# Designing a minibinder against FlbD

The target is the flagellar protein FlbD from Thermodesulfobacteriota.

Target sequence: MIKVTTRDGSEMYLNPDLIEIIMETPDTHITLSNGNRYLVLEPAKVVIGRIANFKAHILRRAASSVAKGYLRRRDAERYHPSCSL

Starting binder: GGVLFLRMRRSKARRFIERALRIVEREARRRGVDYEIEVEEDEDGTTYVDIKLLDDEDGDDADIVIFDLPNGEVWILVFNEELMQELLRLFRSL

Predicted starting complex, target first:
Amino acid sequence: MIKVTTRDGSEMYLNPDLIEIIMETPDTHITLSNGNRYLVLEPAKVVIGRIANFKAHILRRAASSVAKGYLRRRDAERYHPSCSL
Amino acid sequence: GGVLFLRMRRSKARRFIERALRIVEREARRRGVDYEIEVEEDEDGTTYVDIKLLDDEDGDDADIVIFDLPNGEVWILVFNEELMQELLRLFRSL
């Protein structure tokens, strides 16, 4: 569970496995897989970081990348053309 | 700036990324620039994909970052505000 603060100042806890969309433009909107939507006071980077920390053993690098704001290029020497998604 | 975060299963991510790349290519042509894809895999089996429009001399910032996780989840972060709404619509259409 991660804590968020709704616009009226109430605190609530969300299951991070249910979070499907987070969009900040400029307010942070969270959409769950059931379609429920929440307007929260936290910046999206904070919410994403809380999700990543909740899954820290899998997502350590994702949490670090969010904290850096994605301004640093990755090293190009790691490129390989066999990427499959 | 803003950010769009999308979380999906790998199967949906394959369909999404295929179409998202067409959107990036169209935008690159519209701007008259190239785009770059950088791929890295860490020891834990997570694949990191950075997609960047090369629209200035200092293009260090990725427009889209993809985390393909070993648990079958894919996280996609969109930092390019001009792409966010179209990519959100794509996500919801799949």

All structures and binding outcomes here come from computation, not from laboratory measurement.

## The first strand and supporting positions

Trial 1. Binder Leu4, in the first strand, rests against target Met23, while binder Thr47 has no steady contact. What does L4W/T47I do?

Prediction: Predicted binding is reduced, so the starting design remains the parent sequence. Trp4 reaches target Met23 and Thr25, but the binder shifts, losing a backbone hydrogen bond to target Glu24 and a salt bridge to Asp17. The bulky ring may disturb strand pairing, though Ile47 could contribute.

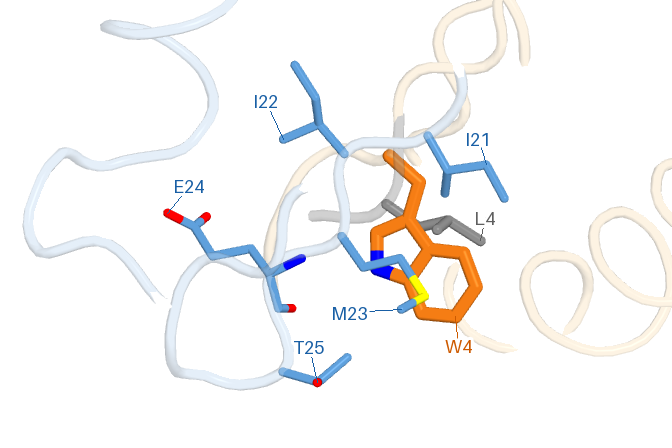
L4W near target Ile21 through Thr25, with the old side chain gray, the new one orange and target residues blue. Throughout, dashed lines are the polar contacts of just the one model drawn; the text follows the consensus of the predictions, so the two can differ.

Trial 2. Binder Arg14, in the first helix, has no regular partner, and Asp50, in the third strand, grazes target Arg74. How does R14Y/D50L fare?

Prediction: Predicted binding is unchanged, and the pair is dropped. The pose moves, but neither new residue engages the target.

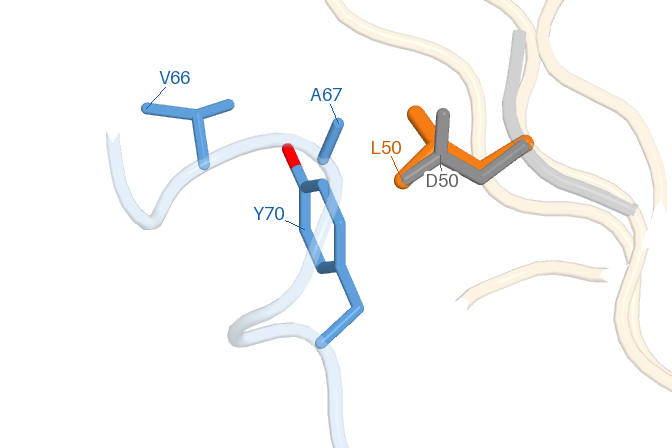
D50L near target Val66, Ala67 and Tyr70, with the old binder overlaid on the new pose.

Trial 3. Binder Phe5 pairs its backbone with target Ile22 and sets its ring against Ile22 and Ile48. What follows from F5K?

Prediction: Predicted binding is greatly reduced, and the change is rejected. No reliable pose emerges, probably because charged lysine suits this hydrophobic patch poorly.

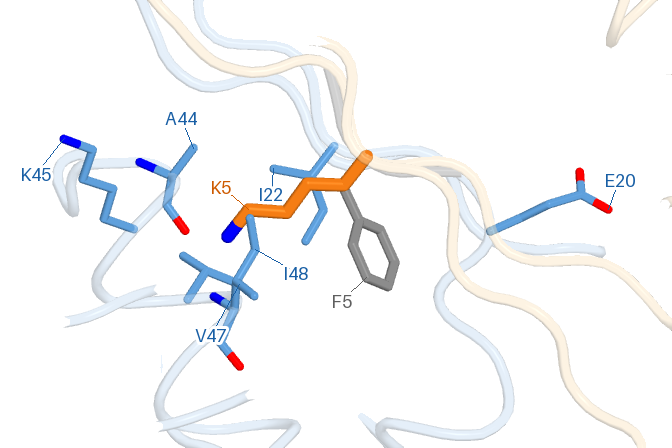
F5K placed on the earlier pose, near target Ile22, Lys45 and Ile48.

Trial 4. Binder Val3 makes a backbone hydrogen bond with target Glu24. What is the effect of V3Y?

Prediction: This leaves predicted binding unchanged, so Val3 stays. In a shifted pose, Tyr3 keeps the bond and reaches target Ala44, but the added contact brings no evident benefit.

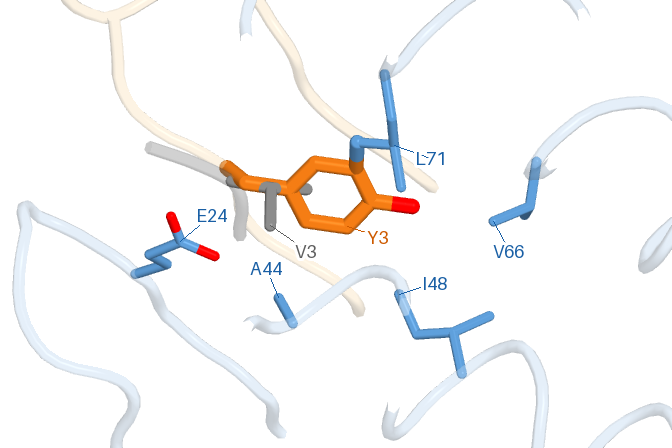
V3Y with target Glu24, Ala44 and Ile48.

## Around the target's long helix

Trial 5. Binder Asn71, in a loop, lightly touches target Ile58. What happens with N71D?

Prediction: Predicted binding is improved, and N71D enters the parent sequence. Asp71 just reaches target Lys55, while binder Arg7 gains a hydrogen bond to the backbone of target Pro16 and packing with Glu20. Attraction between the new carboxylate and the lysine is a plausible cause.

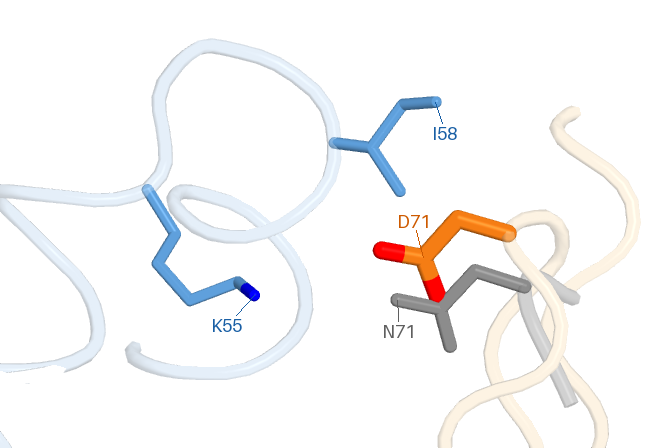
N71D beside target Lys55 and Ile58.

Trial 6. Binder loop residue Asp44 lies against target Arg61, and binder Leu69, in the fourth strand, brushes target Ala62. How does D44G/L69S compare?

Prediction: The pair is discarded because predicted binding is reduced. Neither smaller residue holds a contact, the pose shifts, and binder Arg7 loses hydrogen bonds to target Pro16 and Ile19. Either truncation may remove support for the pose.

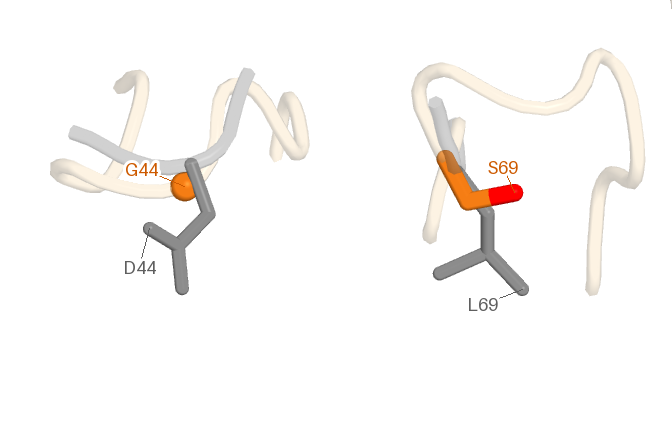
L69S and D44G, with the old binder overlaid on the new pose.

Trial 7. Binder Val3 now touches target Tyr70 as well as bonding to Glu24, and binder Leu69 still skims target Ala62. What does V3M/L69W do?

Prediction: Predicted binding is improved, and both changes are kept. In the adjusted pose, Met3 retains the backbone bond and meets target Ala44 and Ile48, while Trp69 lies against target Lys55. Added nonpolar packing probably helps, but neither change can be credited alone.

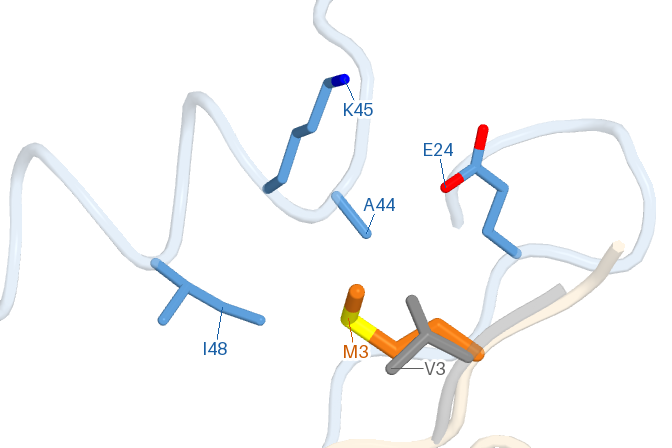
V3M near target Glu24, Ala44 and Ile48, with the old binder overlaid on the new pose.

## The binder's helices, sheet and loops

Trial 8. Binder Val65, in the fourth strand, lacks a steady contact, while Met84, in the second helix, touches target Met23. What comes of V65N/M84I?

Prediction: With predicted binding improved, both join the parent sequence. The pose shifts, Ile84 contacts target Met23 and Thr25, and Asn65 grazes target Arg73 and Arg74. Binder Leu88 also reaches Met23. A closer helix fit, a polar residue near the arginines, or both could be responsible.

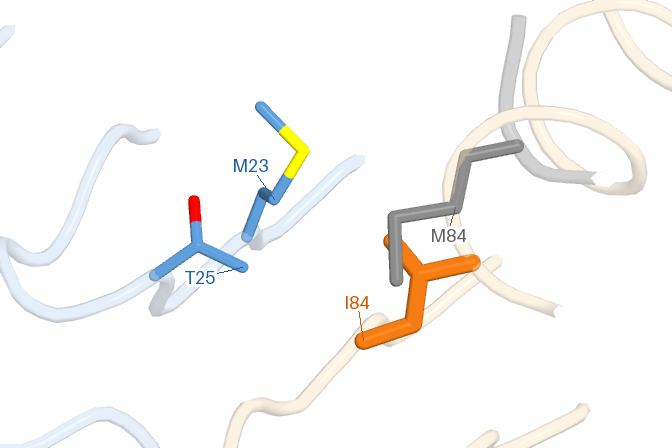
M84I beside target Met23 and Thr25.

Trial 9. Binder helix residues Ile17 and Glu86 make no lasting target contact. Does I17V/E86A matter?

Prediction: Predicted binding is unchanged, and neither is adopted. Both replacements also stay clear of the target, which likely explains the result.

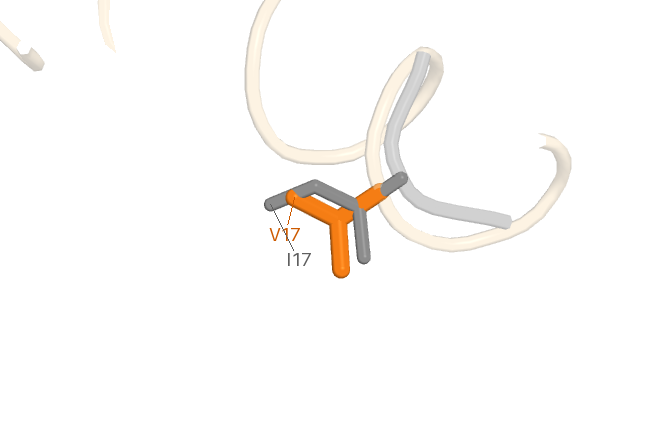
I17V in the binder.

Trial 10. Binder Asp44 now packs against target Arg61 and hydrogen-bonds to it through its backbone, while binder Thr46 only brushes that arginine. What about D44A/T46Q?

Prediction: The parent sequence stands, with predicted binding unchanged. Both new residues touch Arg61 only faintly, suggesting that close contact here is dispensable.

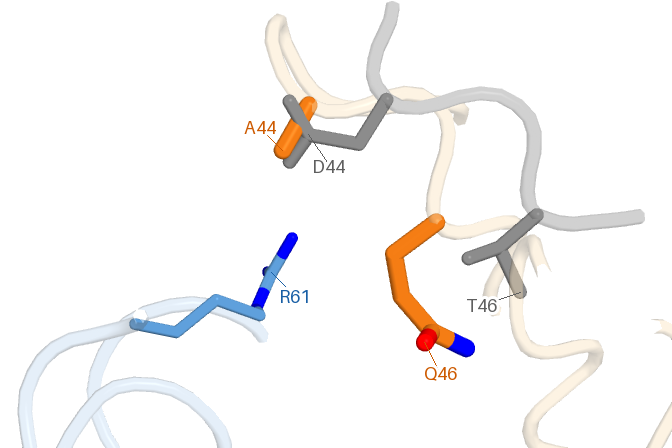
D44A and T46Q beside target Arg61.

Trial 11. Binder Phe5 sits against target Ile22 and Ile48, and binder Phe67, in the fourth strand, skims target Gly69 and Tyr70. How does F5G/F67D fare?

Prediction: Predicted binding is sharply reduced, and both are rejected. Gly5 keeps the backbone bond to Ile22 but loses the packing, and Asp67 finds no steady partner. Alongside F5K, this points to the missing ring at position 5, although F67D may add to the loss.

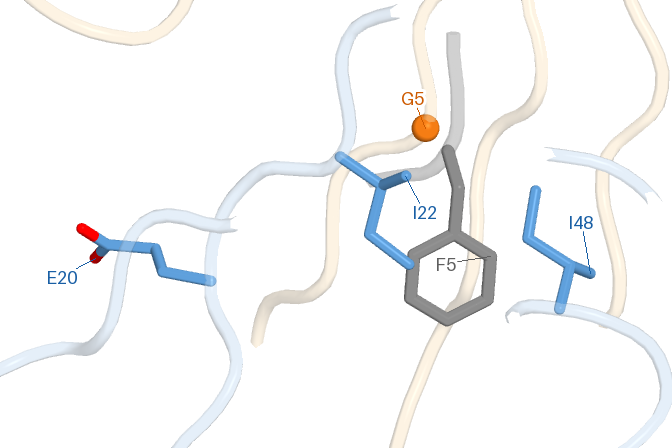
F5G with target Glu20, Ile22 and Ile48.

Trial 12. Binder Gly1 grazes target Glu24, and binder Tyr48, in the third strand, has no stable contact. What does G1N/Y48W bring?

Prediction: Predicted binding is unchanged, so the pair is set aside. Asn1 has no steady contact, while Trp48 meets target Gly69 and Arg73, where extra packing may be worth little.

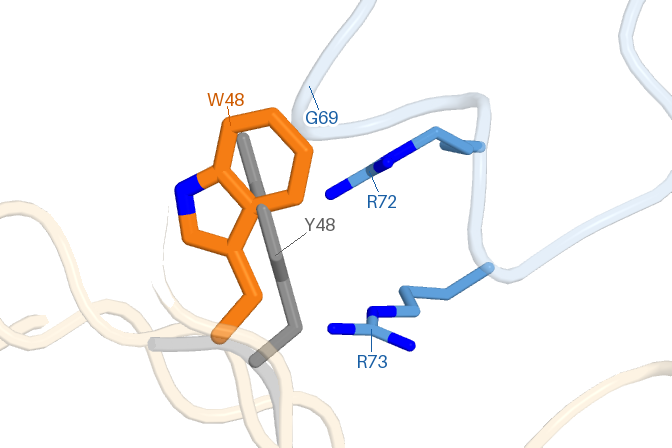
Y48W near target Gly69, Arg72 and Arg73.

Trial 13. Binder Glu36, in the second strand, has no regular partner, and loop residue Asp61 just reaches target Arg74. What follows from E36M/D61V?

Prediction: Neither is retained, as predicted binding is unchanged. The pose shifts and neither replacement engages the target, so these acids apparently contribute little.

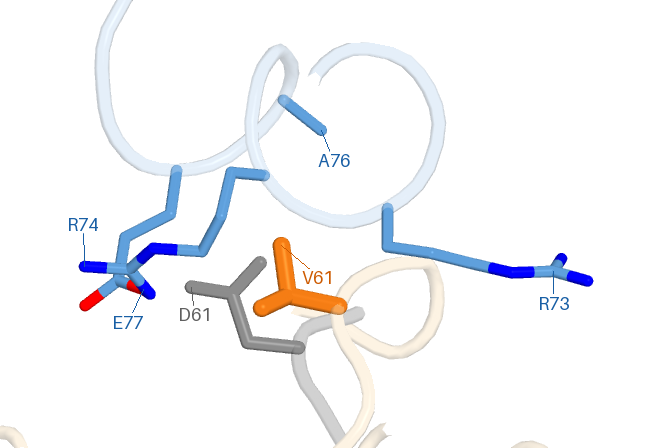
D61V near target Arg73, Arg74 and Glu77.

## The first and second strands

Trial 14. Binder Phe5 contacts target Ile22 and Ile48, while binder Asp61 brushes target Arg74. What happens with F5E/D61K?

Prediction: Predicted binding is greatly reduced, and the pair is discarded. The complex has no dependable pose. Since position 61 tolerates valine and every variant lacking Phe5 fares badly, losing the ring is the likelier cause, though Lys61 might also repel the arginine.

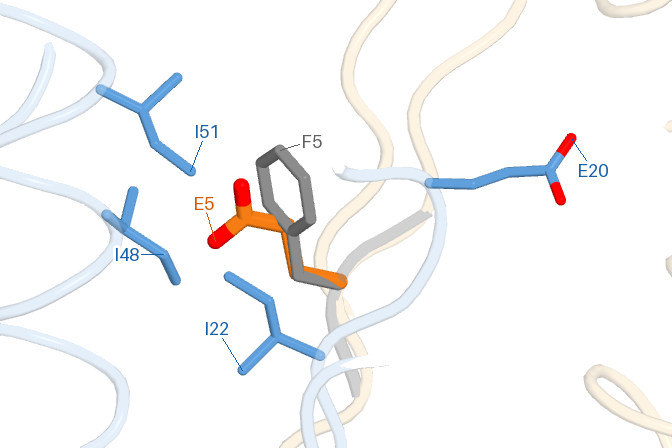
F5E placed on the earlier pose, near target Glu20, Ile22, Ile48 and Ile51.

Trial 15. Neither Glu36 nor Glu38 in the binder's second strand now holds a target contact. How does E36T/E38Y compare?

Prediction: Predicted binding is unchanged, and the parent sequence stays. Despite a shift in pose, both positions remain without steady partners.

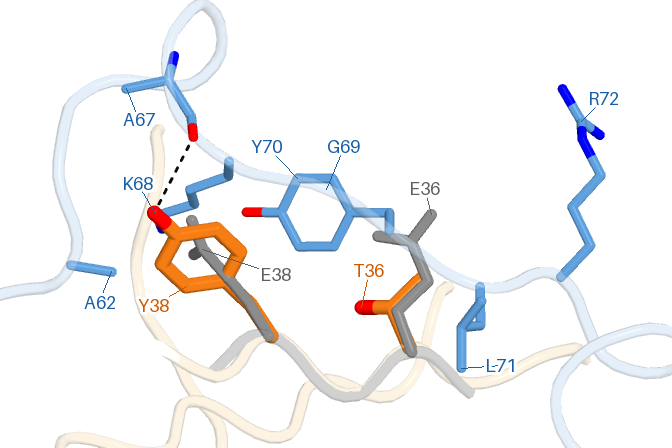
E38Y and E36T near target Ala62 and Ala67 through Arg72, with the old binder overlaid on the new pose.

Trial 16. Binder Leu4 touches target Met23. Binder Arg7 hydrogen-bonds to the backbones of target Pro16, Asp17 and Ile19, forms a salt bridge with Asp17 and pairs with Glu20. What does L4V/R7S do?

Prediction: Predicted binding is reduced, and neither change is kept. Val4 still touches Met23, but Ser7 retains only the backbone bond to Glu20, and binder Ile84 loses target Met23 and Thr25. Losing arginine's polar network probably matters, although the smaller Val4 may share the cost.

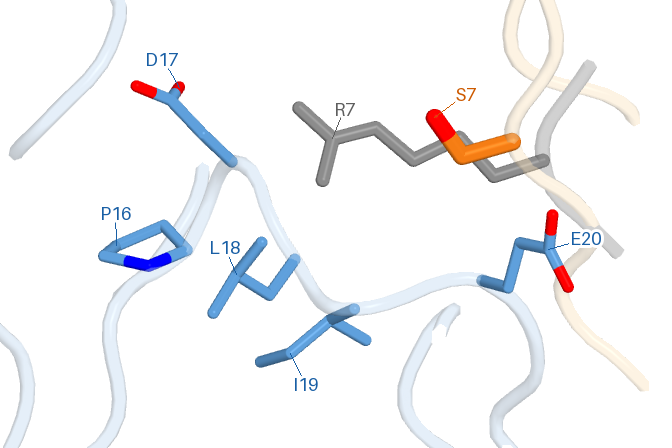
R7S beside target Pro16 through Glu20.

## The whole interface

The best design carries V3M/V65N/L69W/N71D/M84I, and its predicted binding is greatly improved over the start.

Final binder: GGMLFLRMRRSKARRFIERALRIVEREARRRGVDYEIEVEEDEDGTTYVDIKLLDDEDGDDADINIFDWPDGEVWILVFNEELIQELLRLFRSL

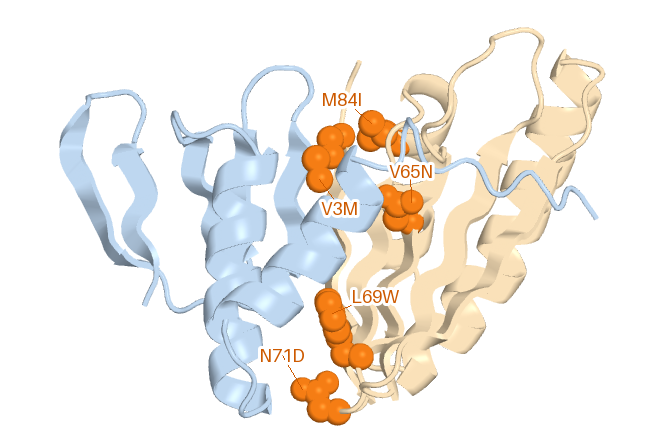
The final complex, with the target pale blue, the binder pale orange and side chains that differ from the start as orange spheres.

The predictions favor a binder strand whose positions 3, 5 and 7 pair with the backbone of target Glu24, Ile22 and Glu20. Along it, they favor phenylalanine at 5 against target Ile22 and Ile48, and arginine at 7 reaching target Asp17 and the nearby backbone. Hydrophobic binder residues Leu4, Leu6, Ile84, Leu88 and Phe91 cover target Ile21 and Met23.

Along the target's long helix, the preferred design uses nonpolar Met3, Trp69 and Trp75, with acidic Asp71 and Glu73 forming salt bridges to target Lys55. Of the retained changes, only N71D is tested alone.

The predictions argue against charge or glycine at position 5 and, less certainly because those changes come in pairs, against tryptophan at 4 or serine at 7 or 69. Extra contact alone, as with Tyr3 or Trp48, does not ensure better predicted binding.